Biochemist: The target is tubulin-specific chaperone A, and the starting binder is a nanobody.
Target sequence: MAPPSKLAVATSSVIRLVKEEASYHRELDQQQARIKKLEDTPGDENAEYTLKQERQALEETKNVLPAIRQKIKDALDKLNDELVSFLQCTLQMEF
Starting nanobody sequence: QVQLVETGGGLVQAGGSLRLSCAASGNTFSIDAMGWYRQAPGKQRELVAAILLGGKLKYADSVQGRFTISRDNAKNAVYLQMNSLTPEDTAVYFCNAVRLSISGPTGVDHYWGQGTQVTVSS

In silico complex, binder last:
């Protein structure tokens, strides 16, 4: 089998990053649900500590999203650059 | 699978304008980019303008500022507004559509229309 083209690799990279972003959004939803449950259940000293840990984890998840979004933008720019190169080739594939 | 139909070509005097239209039909939901090429007699086909992913535009240097490409995603159509035409713009203009793929050696499937003649007289 021939190796995938630069265009195919760039396309696959965008797909992978979009799936990764979706996964982080799902984790964020789950974290918010756990925090809500802890807030609605008056608790002992352990519950307060757990809530602090969950809030820290939520903030860490939130901080990853801008980085993933930037990676997606960069991957799309690279994909468009590869596409332009392909479209401008005078030896484009025959019909 | 995908059919492209160009309209709007014809004869126009130098300095005039034309608007080309290209409608896509068939299995169009996965078209990732559309654009226009042209081929003058005795010359190679060249890219004129394209709308790429995220709406990024590309123009050949020779048409920059005179031609404008636009797209109607609801109709899967692309348009080329050609202003300040010169005899050097005389060519057959072809519509092109591409679908990106990760399963082939090129990473792209593409479709072509039959072409429409544009003739610019002095």
């Amino acid at each position: 089998m021939a190796p995938p083209s630069k265009l195919a690799v760039a396309t696959s990279s965008v797909i992978r990053l979009v799936k990764e972003e979706a996964s982080y959004h799902r984790e964020l939803d789950q974290q918010q649900a756990r925090i809500k449950k802890l807030e609605d259940t008056p608790g002992d000293e352990n519950a307060e500590y757990t809530l602090k840990q969950e809030r820290q984890a939520l903030e860490e998840t939130k901080n990853v999203l801008p980085a993933i979004r930037q990676k997606i933008k960069d991957a799309l720019d690279k994909l468009n650059d590869e596409l332009v190169s392909f479209l401008q080739c005078t030896l484009q594939m025959e019909f | 699978q995908v059919q492209l139909v160009e309209t709007g070509g014809g004869l126009v005097q130098a300095g005039g304008s034309l608007r080309l239209s290209c409608a896509a039909s068939g299995n169009t939901f996965s078209i990732d980019a559309m654009g226009w090429y042209r081929q003058a007699p005795g010359k190679q086909r060249e890219l004129v303008a394209a709308i790429l992913l995220g709406g990024k535009l590309k123009y050949a240097d020779s048409v920059q500022g005179r031609f404008t490409i636009s797209r109607d995603n609801a109709k899967n159509a692309v348009y080329l507004q050609m202003n300040s035409l010169t005899p050097e713009d005389t060519a057959v203009y072809f519509c092109n559509a591409v679908r990106l793929s990760i399963s082939g050696p090129t990473g792209v499937d593409h479709y072509w229309g039959q072409g429409t003649q544009v003739t610019v007289s002095s």
Every structure and every verdict on binding here is computed; none comes from an experiment. Residues are numbered sequentially along each chain, not by an antibody scheme. The first round pairs two CDR3 substitutions, L100H and I102Q. Would L100H/I102Q be a gain or a loss for binding to the target?

Structural biologist: A loss, by prediction. In the parent sequence, binder Leu100 rests against target Leu7 and Leu79, while binder Ile102 covers target Thr11 and Ser12. The model can't place the variant reliably, so His100 and Gln102 have no readable contacts. A likely reason is that both replacements are more polar than the side chains they displace from a partly greasy surface. The parent sequence stays.

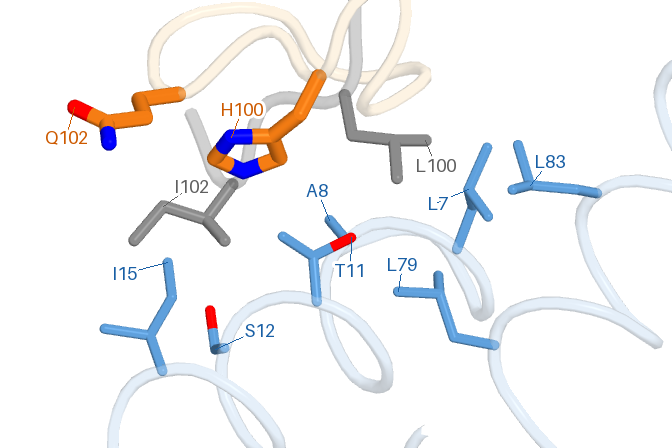
L100H/I102Q in close-up, with the old side chains gray, the new ones orange and target residues, including Leu7, Thr11, Ser12 and Leu79, in blue. Here and below, any dashes link polar atoms that lie close in one sampled model; only those that persist from model to model count as bonds in the text.

Biochemist: Next come two CDR2 substitutions, L52P and K58S. How is the thermodynamic favourability of binding affected by L52P/K58S?

Structural biologist: It is predicted to go down, by a large margin. Binder Leu52 sits against target Asn80 and Leu83, and the carbon chain of binder Lys58 lies along target Val84. Again the variant has no dependable placement. Pro52 and Ser58 are both smaller than the originals, so lost contact area probably matters, though the pair can't be separated. The parent sequence is unchanged.

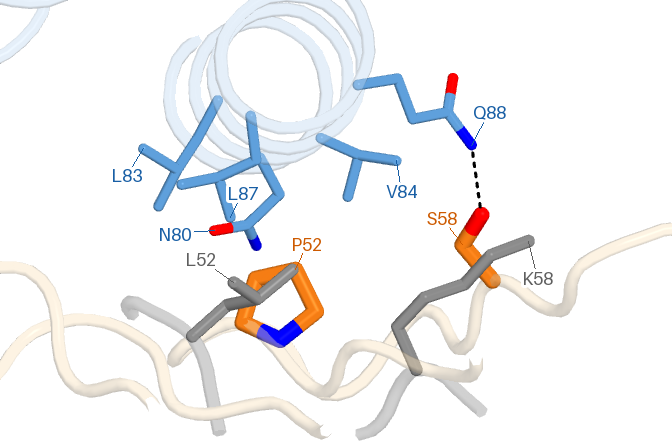
L52P/K58S beside target Asn80, Leu83 and Val84.

Biochemist: This round joins L53G in CDR2 to L100I and T106F in CDR3. Tell me what L53G/L100I/T106F does to affinity for the target.

Structural biologist: Lowers it, and greatly, according to the predictions. Binder Leu53 touches target Leu79, and its backbone hydrogen-bonds to target Asn80. Leu100 covers Leu7 and Leu79, and the backbone of binder Thr106 hydrogen-bonds to target Ser5. No trustworthy complex emerges for the variant. Gly53 has no side chain to offer Leu79, which may contribute, but three changes arrive together and the blame can't be divided. The parent sequence holds.

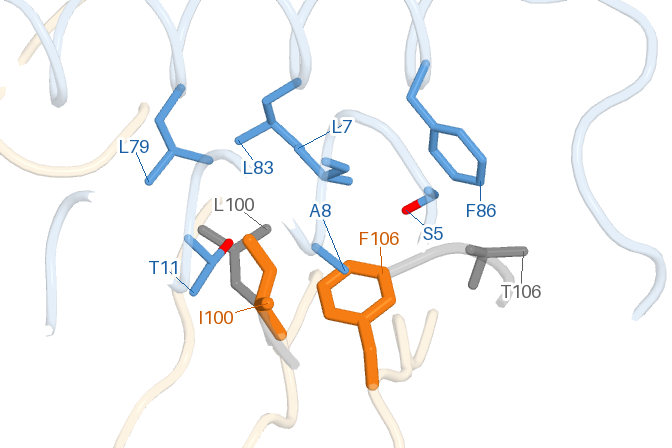
L100I and T106F laid onto the earlier design's pose, near target Ser5, Leu7, Leu79 and Phe86.

Biochemist: Staying in CDR3, consider S101T with I102P. Does S101T/I102P help or hurt?

Structural biologist: It is predicted to help. Binder Ser101 only grazes target Ala8, and Thr101 makes no lasting contact. At the neighbouring position, Ile102 covers Thr11 and Ser12, whereas Pro102 covers Ala8 and Thr11. Proline is nonpolar, which plausibly suits Ala8, but the two substitutions were not tested apart. This variant becomes the parent sequence.

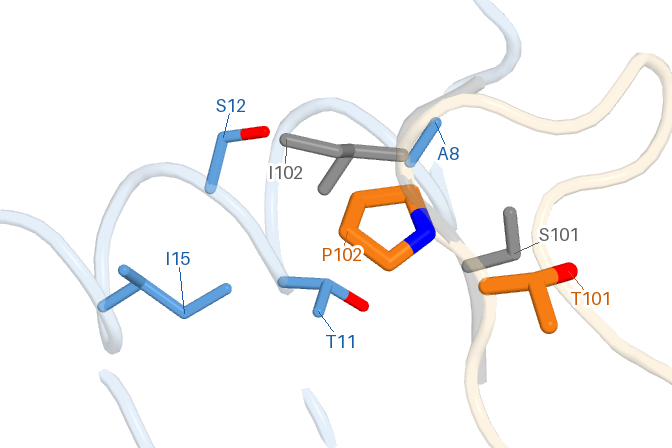
S101T/I102P near target Ala8, Thr11 and Ser12.

Biochemist: From that new parent, take L53E and K56S in CDR2 with L100V in CDR3. Predict the consequence of L53E/K56S/L100V for target engagement.

Structural biologist: Probably much weaker engagement. In this parent, Leu53 touches target Leu76 and Leu79 and keeps its backbone bond to Asn80. Binder Lys56 lies against Asn80, and Leu100 reaches Leu7, Thr11 and Leu79. The variant can't be placed with confidence. Glu53 would put a negative charge beside two leucines, a likely cost, although the other changes may share it. The parent sequence is kept.

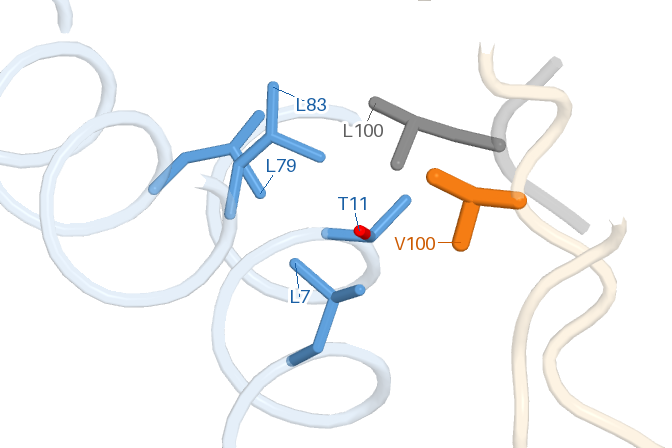
L100V beside target Leu7, Thr11, Leu79 and Leu83.

Biochemist: Two adjacent CDR2 leucines change next: L52I and L53S. Would L52I/L53S be a gain or a loss for binding to the target?

Structural biologist: A loss, in the model's view. Leu52 contacts Asn80 and Leu83; Leu53 contacts Leu76 and Leu79 and adds the backbone bond to Asn80. The variant's contacts can't be read with any confidence. Ile52 remains nonpolar, while Ser53 is smaller and polar, so position 53 is the more obvious suspect, but not a proven one. The parent sequence survives.

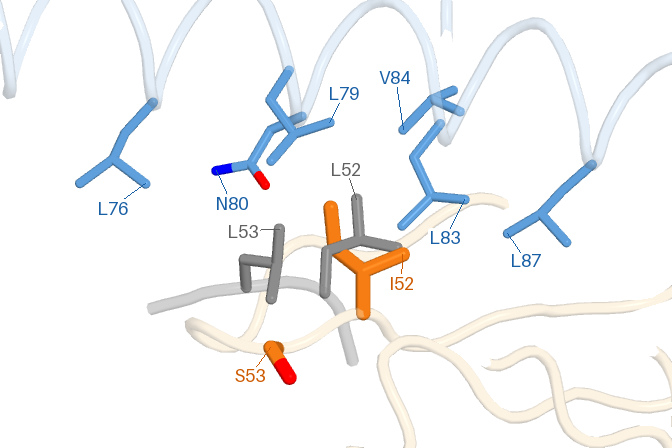
L52I/L53S near target Leu76, Leu79, Asn80 and Leu83.

Biochemist: Back in CDR3, the round combines G104H, T106S and H110W. How is the thermodynamic favourability of binding affected by G104H/T106S/H110W?

Structural biologist: It is predicted to go up. Binder His110 touches only target Phe86. Trp110 covers Phe86, Leu87, Thr90 and Gln92, and also hydrogen-bonds to Gln92. Position 104 has no steady contact before or after, and the backbone bond at 106 moves from Ser5 to Ala8. The binder also shifts, losing some CDR2 contacts, including Lys58 with Val84. Tryptophan's larger aromatic surface is a reasonable explanation, not an isolated one. The triple variant is the new parent sequence.

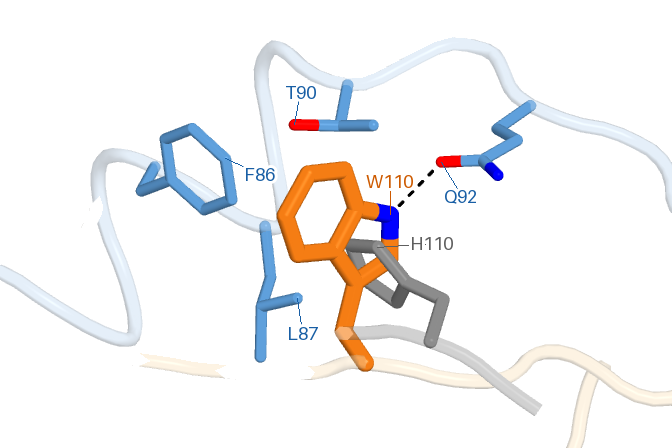
H110W beside target Phe86, Leu87, Thr90 and Gln92.

Biochemist: Now G54L in CDR2 meets R99I and V108A in CDR3. Tell me what G54L/R99I/V108A does to affinity for the target.

Structural biologist: Raises it, the predictions say. Binder Gly54 merely brushes target Leu76, whereas Leu54 sits firmly against it, as expected when a nonpolar side chain is added there. Val108 skims Leu7 and Thr11; Ala108 instead meets Phe86. Position 99 makes no steady contact either way. The pose moves again, and binder Arg45 now touches target Phe95. The three effects remain unseparated, and the variant becomes the parent sequence.

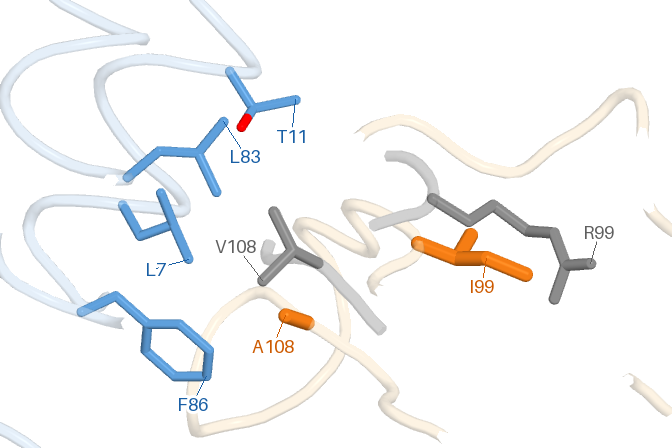
R99I/V108A near target Leu7, Thr11, Leu83 and Phe86.

Biochemist: Consider F29D and S30D in CDR1, plus D109Y in CDR3. Does F29D/S30D/D109Y help or hurt?

Structural biologist: It is predicted to hurt. None of the three positions steadily touches the target, before or after. The differences appear nearby: Trp110 loses target Met93 and its bond to the backbone of Glu94 while gaining Leu87, and binder Trp112 loses Phe95. The contacts don't show how the substitutions cause this. The parent sequence stays put.

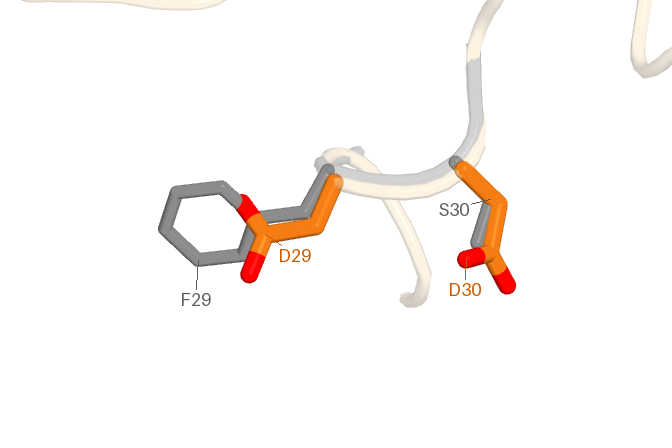
F29D/S30D, with no target residue close enough to be drawn.

Biochemist: Next are neighbours in CDR3, S106A and G107D. Predict the consequence of S106A/G107D for target engagement.

Structural biologist: Probably weaker engagement. The backbone of binder Ser106 bonds to target Ser5, and that contact disappears with Ala106. Gly107 grazes Ser5, Leu7 and Ala8; Asp107 gains a hydrogen bond to Ser5 and a contact with Leu7. Yet Trp110 again gives up Met93 and Glu94. The new bond apparently doesn't repay those losses. The parent sequence remains.

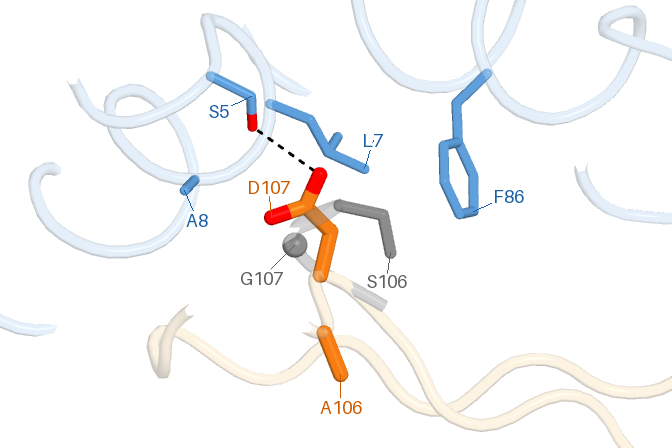
S106A/G107D near target Ser5, Leu7, Ala8 and Phe86.

Biochemist: This round has L53Y in CDR2 with L100F and G107R in CDR3. Would L53Y/L100F/G107R be a gain or a loss for binding to the target?

Structural biologist: A loss, and a large one by prediction. Leu53 now contacts Leu79 and Leu83 besides its backbone bond to Asn80, and Leu100 reaches Leu7, Leu79 and Leu83. The variant has no reliable placement. All three replacements are bulkier, so crowding is a fair guess. The parent sequence is retained.

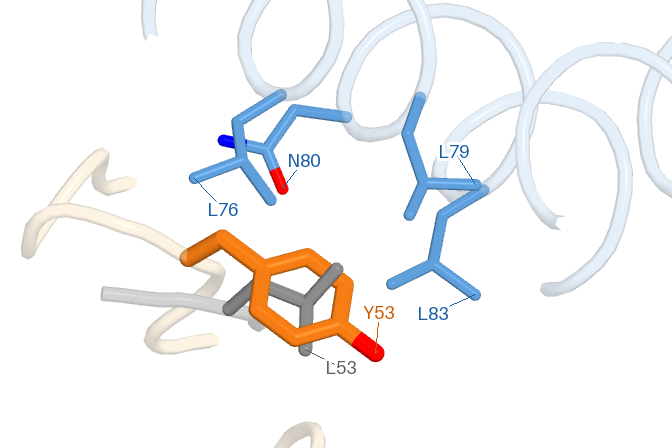
L53Y beside target Leu76, Leu79, Asn80 and Leu83.

Biochemist: Take L53S in CDR2 with P105S and W110K in CDR3. How is the thermodynamic favourability of binding affected by L53S/P105S/W110K?

Structural biologist: It is predicted to go down sharply. Ser53 loses Leu53's steady contacts. Position 105 grazes Ser5 in both versions. Trp110 touches Phe86 and Met93 and bonds to the backbone of Glu94; Lys110 keeps only Phe86. Losing the broad aromatic surface probably hurts, alongside the loss at 53. The parent sequence carries on.

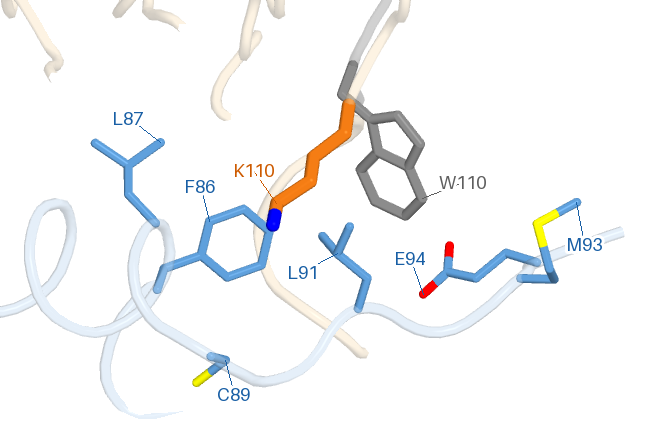
W110K near target Phe86, Met93 and Glu94.

Biochemist: Now A50M in CDR2, with N96V and L100N in CDR3. Tell me what A50M/N96V/L100N does to affinity for the target.

Structural biologist: Lowers it greatly, by prediction. Binder Ala50 and Asn96 only skim the target, at Leu87 and at Leu87 and Met93 respectively, while Leu100 sits among Leu7, Leu79 and Leu83. The variant's pose is unreliable. Polar Asn100 looks poorly matched to three leucines, though the other substitutions may contribute. The parent sequence is unaltered.

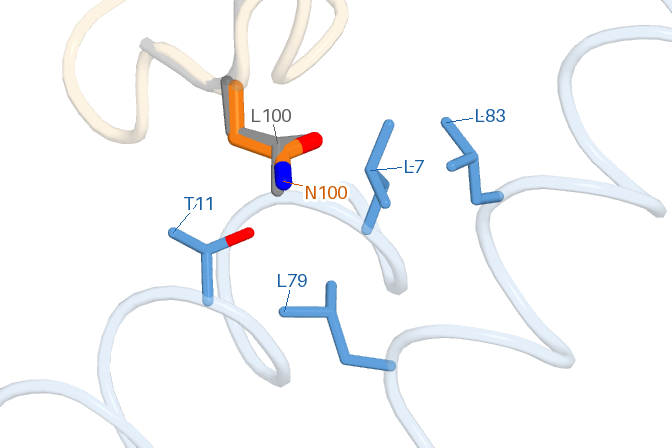
L100N among target Leu7, Thr11, Leu79 and Leu83.

Biochemist: Another mix of loops: L53R, L100F and G107A. Does L53R/L100F/G107A help or hurt?

Structural biologist: It is predicted to hurt badly. The same leucine contacts at 53 and 100 are at stake, and Gly107 lies lightly against Ser5, Leu7 and Ala8. No credible pose replaces them. Arg53 would bring a positive charge to Leu79 and Leu83, a plausible problem but not an isolated one. The parent sequence stands.

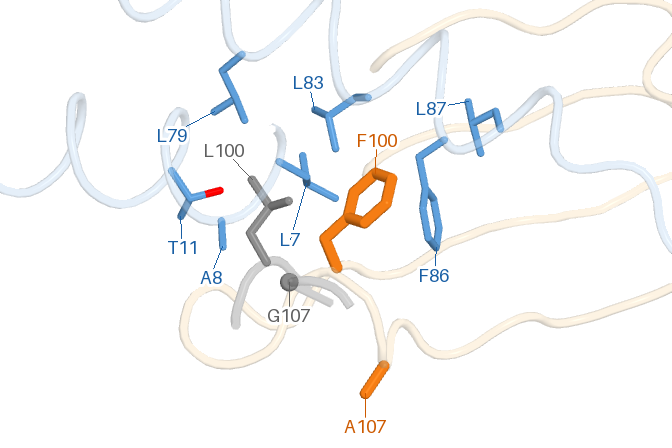
L100F/G107A near target Leu7, Ala8, Leu79 and Leu83.

Biochemist: Consider A50L and L52A in CDR2 with L100V in CDR3. Predict the consequence of A50L/L52A/L100V for target engagement.

Structural biologist: Probably much weaker engagement. Ala50 skims Leu87, Leu52 rests on Asn80, and Leu100 fills its three-leucine site. The variant can't be modelled confidently. Ala52 and Val100 are both smaller, so reduced contact is a likely factor, while Leu50 adds bulk and further uncertainty. The parent sequence persists.

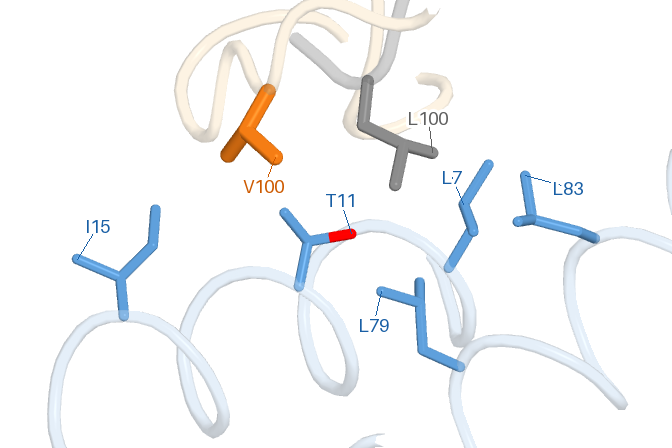
L100V beside target Leu7, Thr11, Leu79 and Leu83.

Biochemist: And S106W with G107F, both in CDR3? Would S106W/G107F be a gain or a loss for binding to the target?

Structural biologist: A loss, predicted to be large. Ser106's backbone bond to Ser5 and Gly107's light touches on Ser5, Leu7 and Ala8 give way to no dependable pose. Two large aromatics in place of two small residues probably crowd this stretch. The parent sequence is again kept.

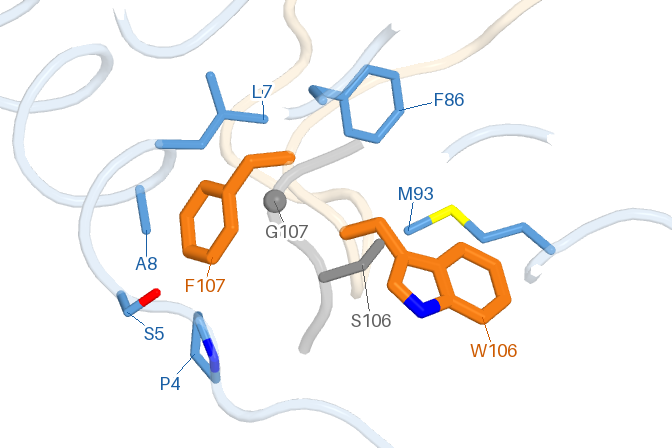
S106W/G107F near target Ser5, Leu7, Ala8 and Phe86.

Biochemist: Which sequence is best overall?

Structural biologist: The one that gained G54L/R99I/V108A, on top of S101T/I102P and G104H/T106S/H110W. It is predicted to be far better than the start, though confidence in its modelled interface is only moderate.
Final nanobody sequence: QVQLVETGGGLVQAGGSLRLSCAASGNTFSIDAMGWYRQAPGKQRELVAAILLLGKLKYADSVQGRFTISRDNAKNAVYLQMNSLTPEDTAVYFCNAVILTPSHPSGADWYWGQGTQVTVSS

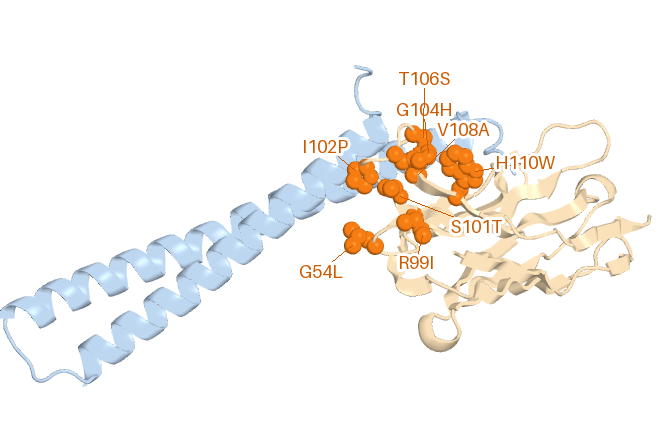
The whole final complex, with the target pale blue, the binder pale orange and the side chains that differ from the start as orange spheres.

Biochemist: So what does this target want from a binder?

Structural biologist: The predictions favor nonpolar side chains against its helices. Leucines at binder positions 52, 53 and 54 meet Leu76, Leu79, Asn80 and Leu83, and Leu100 meets Leu7, Leu79 and Leu83. Every replacement tried at 52, 53 or 100 sits in a losing combination, even conservative ones, but none was tested alone. Position 102 favors compact, nonpolar proline over isoleucine, while glutamine appears in a loss. Position 110 favors a broad aromatic: tryptophan reaches Phe86, Met93 and the backbone of Glu94. Framework residues Tyr37, Arg45 and Trp112 support that end through Leu87, Met93 and Phe95. Keep 106 and 107 small, as serine and glycine, and let the backbone of 106 hold Ser5. Avoid charge or lost bulk at the leucine positions, and large side chains at 106 and 107. These remain cautious lessons, because every round changed more than one residue.